Nanobody variants against a Modestobacter KTSC domain-containing protein

The nanobody covers a surface of the Modestobacter KTSC domain-containing protein made up of an N-terminal loop, a pair of strands with the turn between them, and one face of a helix. Exposed leucines lie among acidic side chains on this surface. All structures and binding outcomes described here come from computation, not from experiment.

Target sequence: MRRAHVQSSSVRSVGYDLDSQVLQLEFVDGGVYDYLDVPPEEALAMLESASIGRYVNTSIKPRFRCRPVRRAA

Starting nanobody sequence: EVQLVESGGGLVQPGGSLRLSCAASGFTGRAFLMGWFRQAPGQEREFVALIDTDSGAQDYSDSARGRFTISRDNAKNTVYLQMNSLKPEDTGVYFCAAGGNAAGPDVGLRVYWGQGTQVTVSS

Modelled complex:
Amino acid sequence: MRRAHVQSSSVRSVGYDLDSQVLQLEFVDGGVYDYLDVPPEEALAMLESASIGRYVNTSIKPRFRCRPVRRAA
Amino acid sequence: EVQLVESGGGLVQPGGSLRLSCAASGFTGRAFLMGWFRQAPGQEREFVALIDTDSGAQDYSDSARGRFTISRDNAKNTVYLQMNSLKPEDTGVYFCAAGGNAAGPDVGLRVYWGQGTQVTVSS
């Protein structure tokens, strides 16, 4: 999944796959996680929020299951 | 700077067709995800259709599925929305949305919006 960098103190990059509805987040500590069954509207709302990190902690992590991904090089 | 230039809106009768276009410029490469949202007066902006510019995967709202078709021309960084069998409830301002990285100073991945184009379906 292709990721692009975002302006955030906690999230380094974001990827989204519309076909599978998986939101992939790379955190600044190097962890990469897939969040499952995330509607595209939710991914857009996250990117438009005042703080991506706060949105992830308050709206993504509590609502969507996640799984770890192999760390990117 | 990123620009999304929308065209194709207008007034049509119920059952008619319109084709919307959105040409994107100012991205590094191409936008990752492009599509259309609409807003009727007094209502929140609602999802209509999205396309993944890499895979070509498409997603539609229930109201659009079967009547609207989103497509892309990656060489021109352009997406289209073919709207058929239009109903009065489709009336609203249609906004192009694109997620991507702007060329020039790096501000990270952002969502960008066009100015909106009016679609009016009226007998």
């Amino acid at each position: 999944m292709r990721r692009a960098h975002v302006q955030s103190s906690s999230v380094r990059s974001v990827g989204y796959d519309l076909d599978s509805q998986v939101l992939q987040l790379e955190f600044v500590d190097g962890g990469v996680y897939d969040y499952l069954d995330v509607p595209p509207e939710e991914a857009l709302a996250m990117l438009e929020s005042a703080s991506i990190g706060r949105y992830v902690n308050t709206s993504i992590k509590p609502r969507f299951r996640c799984r770890p991904v192999r760390r990117a090089a | 700077e990123v620009q999304l230039v929308e065209s194709g809106g207008g007034l049509v009768q119920p059952g008619g067709s319109l084709r919307l276009s959105c040409a994107a410029s100012g991205f590094t490469g191409r936008a990752f995800l492009m599509g259309w949202f609409r807003q009727a007066p007094g209502q929140e902006r609602e999802f209509v259709a999205l396309i993944d510019t890499d895979s070509g995967a498409q997603d539609y709202s229930d109201s659009a599925r079967g009547r609207f078709t989103i497509s892309r021309d990656n060489a021109k960084n352009t997406v289209y929305l073919q709207m058929n069998s239009l109903k009065p409830e489709d009336t609203g301002v249609y906004f192009c949305a694109a997620g991507g990285n702007a060329a020039g100073p790096d501000v990270g991945l952002r969502v960008y919006w066009g100015q909106g184009t009016q679609v009016t379906v009226s007998s």

Residues are numbered sequentially along each chain, without an antibody scheme. Each design is made from, and compared with, the baseline, meaning the best design up to that point.

The first design carries I51L in CDR2, where the binder's Ile51 only grazes target Leu18. Computed binding goes down. The model cannot place this variant on the target with confidence, so no contacts are available to explain why moving a side-chain branch matters.

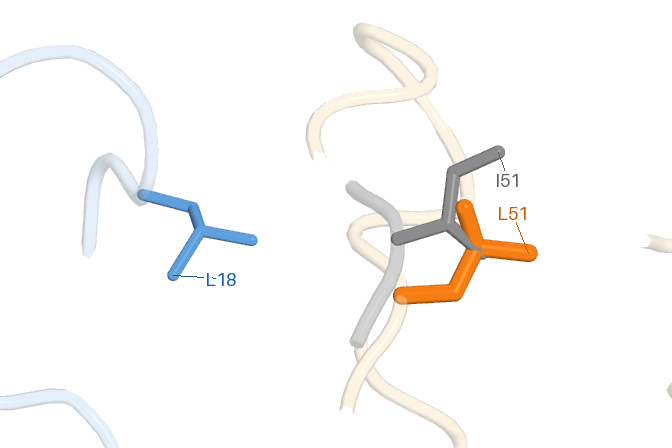
I51L beside target Leu18, with the old side chain in gray, the new one in orange and the target's residues in blue. The close-ups each come from a single predicted structure, whose polar contacts are dashed; the text counts only contacts that most of the models share.

V107P changes a CDR3 valine that has marginal contact with target Gln7. The design comes out behind in the prediction, and the starting sequence remains the baseline. No reliable binding geometry emerges. Proline restricts the backbone, perhaps in a way that the loop in this sequence accommodates poorly.

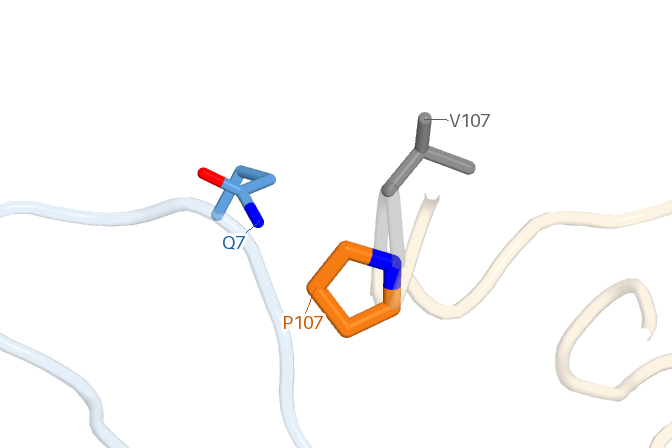
V107P with target Gln7.

G108Y replaces the next CDR3 residue, a glycine that brushes target His5, Val6 and Gln7. The mutation is predicted to improve binding and enters the baseline. Tyr108 packs against all three residues, suggesting that its ring covers a stretch of the N-terminal loop that glycine, lacking a side chain, leaves open.

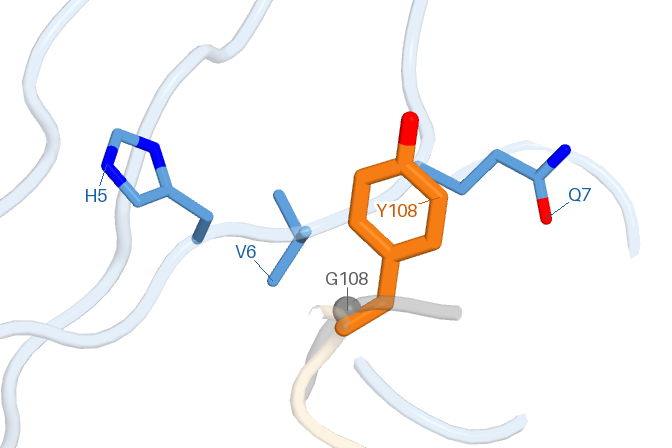
G108Y with target His5, Val6 and Gln7.

In CDR1, F32E puts a carboxylate in place of a ring that rests on target Arg2 and Ala4. Computed binding is about level, and Phe32 stays. Glu32 finds no lasting partner, despite the nearby arginine. Binder Leu33 loses target Tyr16 and Leu18, but binder Phe47 gains target Pro40, and binder Asp52 no longer sits near the like-charged target Asp17. These changes may offset one another.

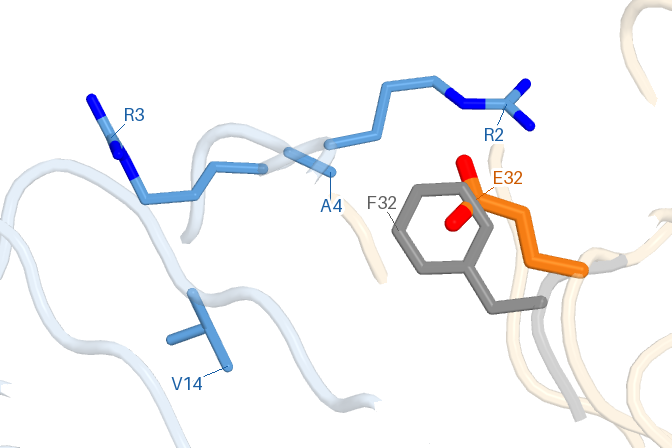
F32E with target Arg2, Arg3, Ala4 and Val14.

L50D alters a CDR2 leucine that lies against Pro40 and Leu44 of the target helix. By the model, this design is far less likely to bind. Its placement is uncertain, but aspartate would plausibly remove hydrophobic packing and bury a negative charge near target Glu41.

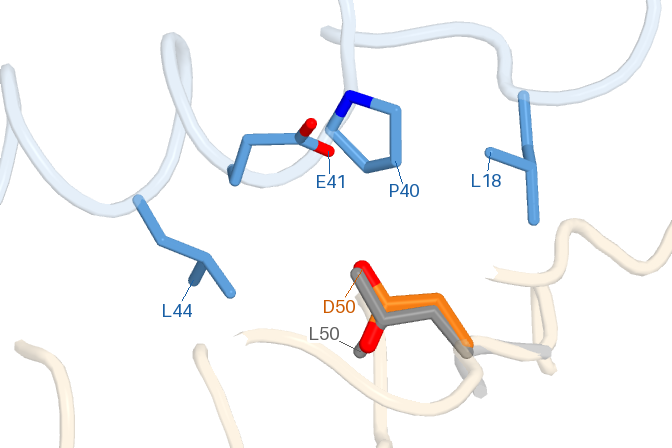
L50D with target Leu18, Pro40, Glu41 and Leu44.

V107P is now made beside Tyr108, in a baseline where Val107 lightly touches target His5. Computed binding goes up, and the proline is carried forward. Pro107 touches His5 just as lightly, so direct contact does not explain the gain. Proline may stabilize a loop shape that is useful only with a side chain at position 108, which would account for its opposite effect beside glycine.

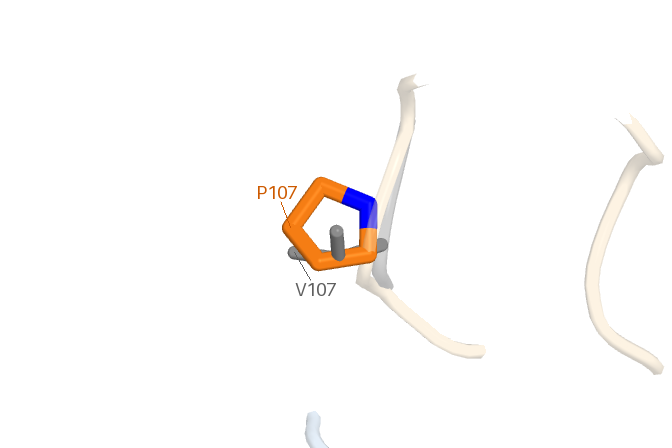
V107P, with no target residue close enough to be drawn.

Y108I exchanges the tyrosine lying along target His5, Val6 and Gln7 for a smaller, branched side chain. It is predicted to impair binding. Ile108 reaches the same residues, and binder Leu33 gains target Leu44, but the hydrogen bond from binder Arg110 to target Gln7 disappears. The penalty may therefore arise through this neighbor.

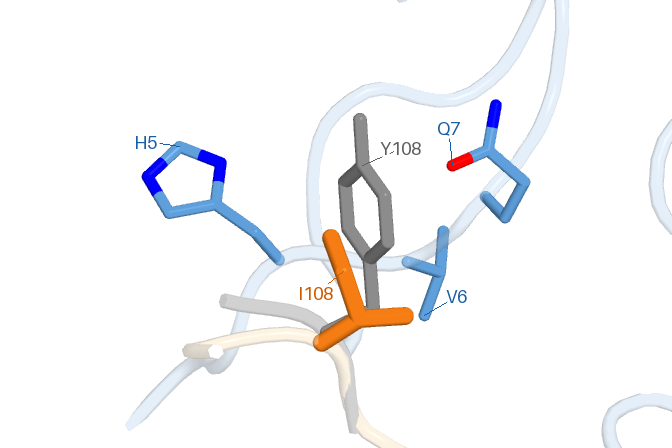
Y108I with target His5, Val6 and Gln7.

A57H enlarges a CDR2 alanine that sits against target Leu18. The prediction hardly moves, so alanine is retained. His57 packs against target Asp19 and hydrogen-bonds to it, while the salt bridge between binder Arg45 and target Glu48 is lost, possibly cancelling the benefit.

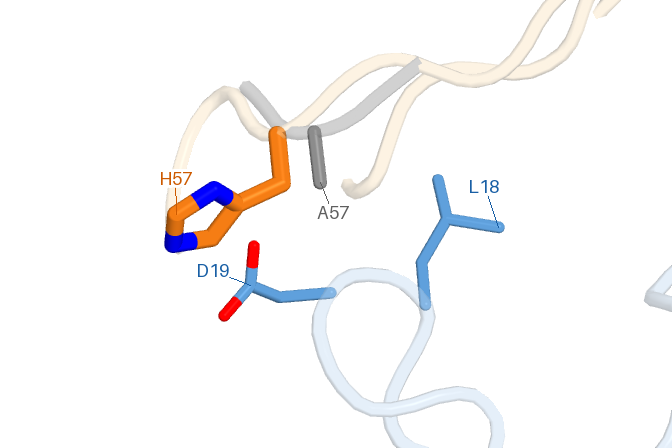
A57H with target Leu18 and Asp19.

N101I replaces a CDR3 asparagine in glancing contact with target Ala4. The design comes out far ahead in the prediction and becomes the baseline. Ile101 itself still only skims Ala4. Elsewhere, binder Phe47 gains target Pro40, and binder Asp59 is no longer close to target Glu41. Reduced charge repulsion and a better-seated loop may contribute, although the local contacts do not explain so large an effect.

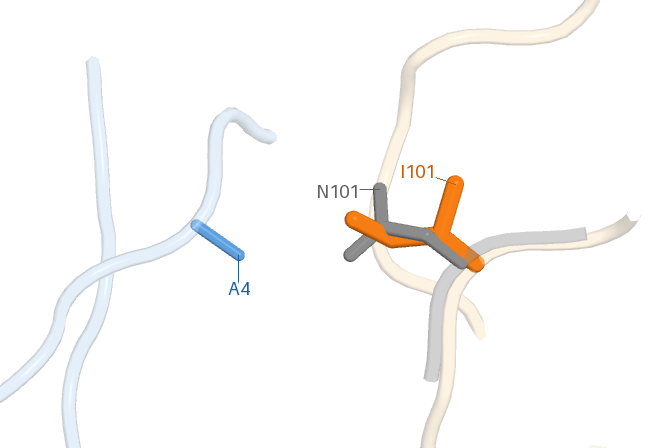
N101I with target Ala4.

R110G removes the CDR3 arginine side chain at a position that hydrogen-bonds to target Gln7. Computed binding goes down sharply. Gly110 has no persistent contact with the target, and the lost bond, together with a more flexible backbone, probably loosens the hold on the N-terminal loop.

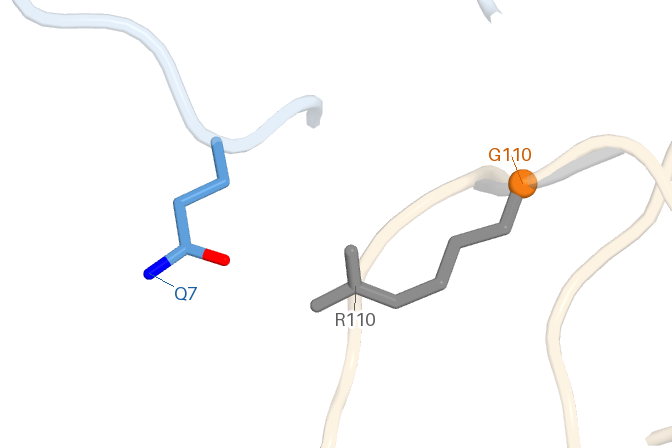
R110G with target Gln7.

Y108I returns on the baseline containing Ile101, where Tyr108 still covers target His5, Val6 and Gln7. Predicted binding is essentially unchanged, and tyrosine is kept. Isoleucine preserves those contacts. Binder Leu33 gains target Tyr16, Pro40 and Leu44, while binder Phe37, Phe47 and Asp59 lose target Glu41, Pro40 and Leu18, respectively. This time the Arg110 hydrogen bond is not lost, which may be why the mutation is tolerated.

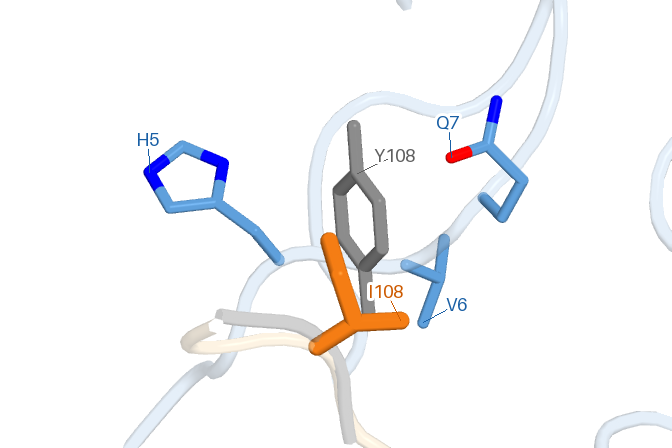
Y108I alongside target His5, Val6 and Gln7.

P107Y puts an aromatic residue in place of the proline at the edge of target His5. The model rates this design less likely to bind. Tyr107 does pack against His5, so the proline's backbone constraint appears to be worth more here than added contact.

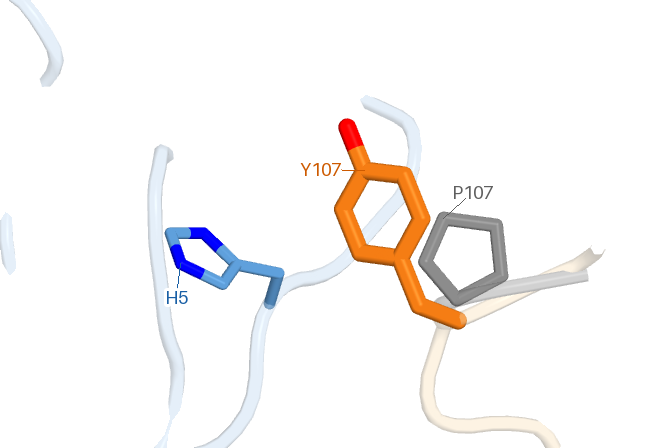
P107Y with target His5.

L33T shortens a CDR1 leucine that meets target Leu18. The design falls behind in the prediction. Thr33 makes no stable contact, and binder Phe37 loses target Glu41. Threonine is probably too short and polar to maintain the packing that the two leucines share.

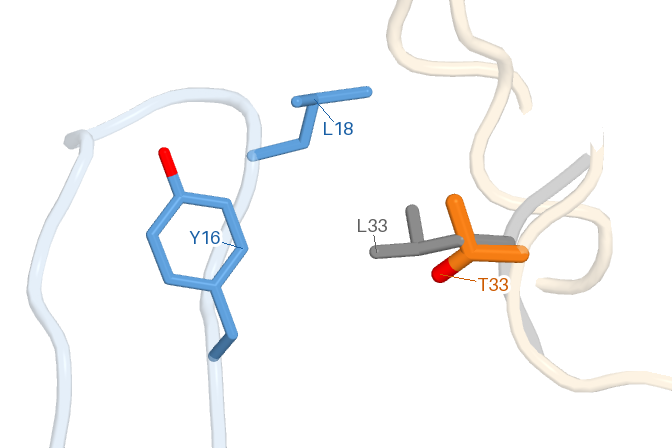
L33T with target Tyr16 and Leu18.

A57R introduces a positive charge where Ala57, in this baseline, only just reaches target Leu18 and Asp19. It is predicted to impair binding severely. Arg57 nevertheless packs against Asp19 and forms a salt bridge with it, while binder Asp59 loses target Leu18. The contacts do not account for the size of the drop; immobilizing and desolvating a long, charged side chain may cost more than the bridge returns.

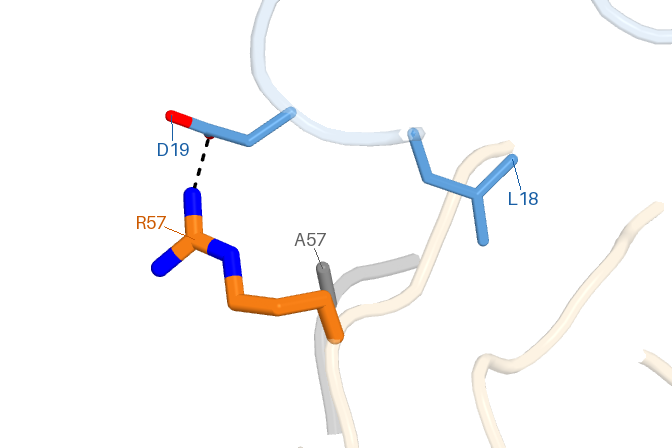
A57R with target Leu18 and Asp19.

Y108R swaps the ring on target His5, Val6 and Gln7 for a flexible, charged chain. Computed binding goes down. Arg108 contacts all three and adds a hydrogen bond to Gln7. The shifts elsewhere match those of the tolerated Y108I design, which suggests that arginine itself suits this site less well than a largely nonpolar side chain.

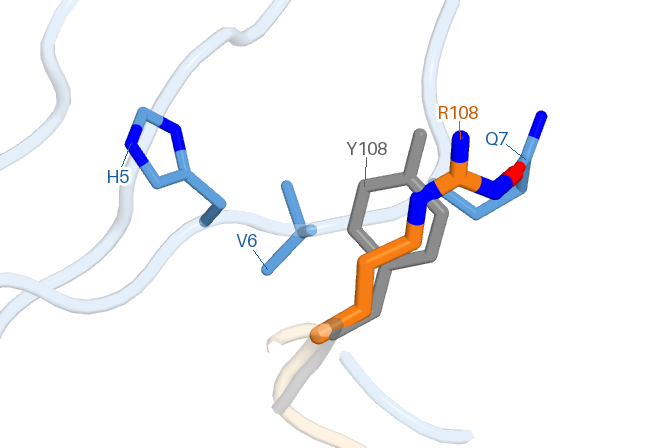
Y108R with target His5, Val6 and Gln7.

A57S adds a hydroxyl to the alanine bordering target Leu18 and Asp19. By the model, the design is about as likely to bind as the baseline, which stays in place. Ser57 hydrogen-bonds to Asp19, perhaps merely replacing a bond to water.

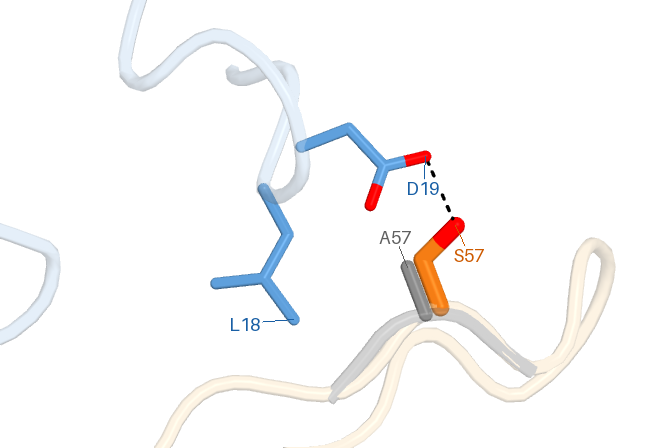
A57S with target Leu18 and Asp19.

G99M adds a side chain at a CDR3 glycine that has no sustained contact with the target. The design comes out ahead in the prediction, and the mutation is kept. Met99 packs against target Leu47, probably filling hydrophobic space beside the helix. Binder Asp52 also gains contact with target Leu18, although it now lies near the negative charge of target Asp17.

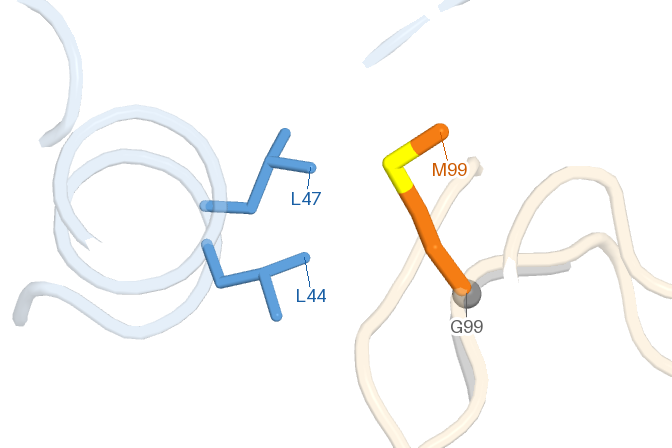
G99M with target Leu44 and Leu47.

The best design of the series is G99M/N101I/V107P/G108Y. Its computed binding is far above that of the starting nanobody, and its interface is predicted with confidence.

Final sequence: EVQLVESGGGLVQPGGSLRLSCAASGFTGRAFLMGWFRQAPGQEREFVALIDTDSGAQDYSDSARGRFTISRDNAKNTVYLQMNSLKPEDTGVYFCAAMGIAAGPDPYLRVYWGQGTQVTVSS

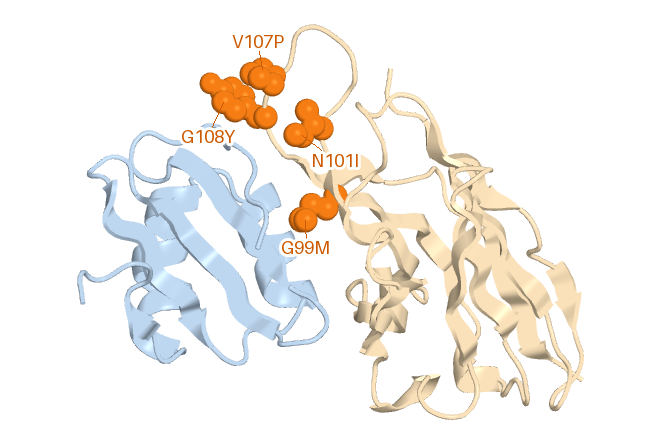
The whole final complex, with the target in pale blue, the binder in pale orange and the side chains that differ from the start as orange spheres.

The predictions favor a binder that covers the target's nonpolar patches with hydrophobic side chains. Along the target helix, binder Phe37, Phe47, Leu50, Met99 and Val111 together cover Pro40, Leu44 and Leu47, and binder Trp113 hydrogen-bonds to target Glu48. Binder Leu33 covers target Tyr16 and Leu18. On the N-terminal loop, binder Leu109 packs against target Ala4 and Val6 and makes a backbone hydrogen bond with His5. Of these binder positions, only 33, 50 and 99 are varied, so the roles of the others rest on modelled contacts alone.

Within CDR3, the predictions also favor isoleucine at 101, which lies against target Ala4 in the final complex, and arginine at 110 to hydrogen-bond to target Gln7. Position 108 prefers tyrosine, with isoleucine tolerated in one background, and 107 prefers proline once that tyrosine is present. Alanine suffices at CDR2 position 57, where polar bonds to target Asp19 bring no predicted gain. The changes to avoid, by the model, are aspartate at 50, threonine at 33, leucine at 51, glycine at 110, tyrosine in place of Pro107, and arginine at 57 or 108, even where it adds a salt bridge or hydrogen bond.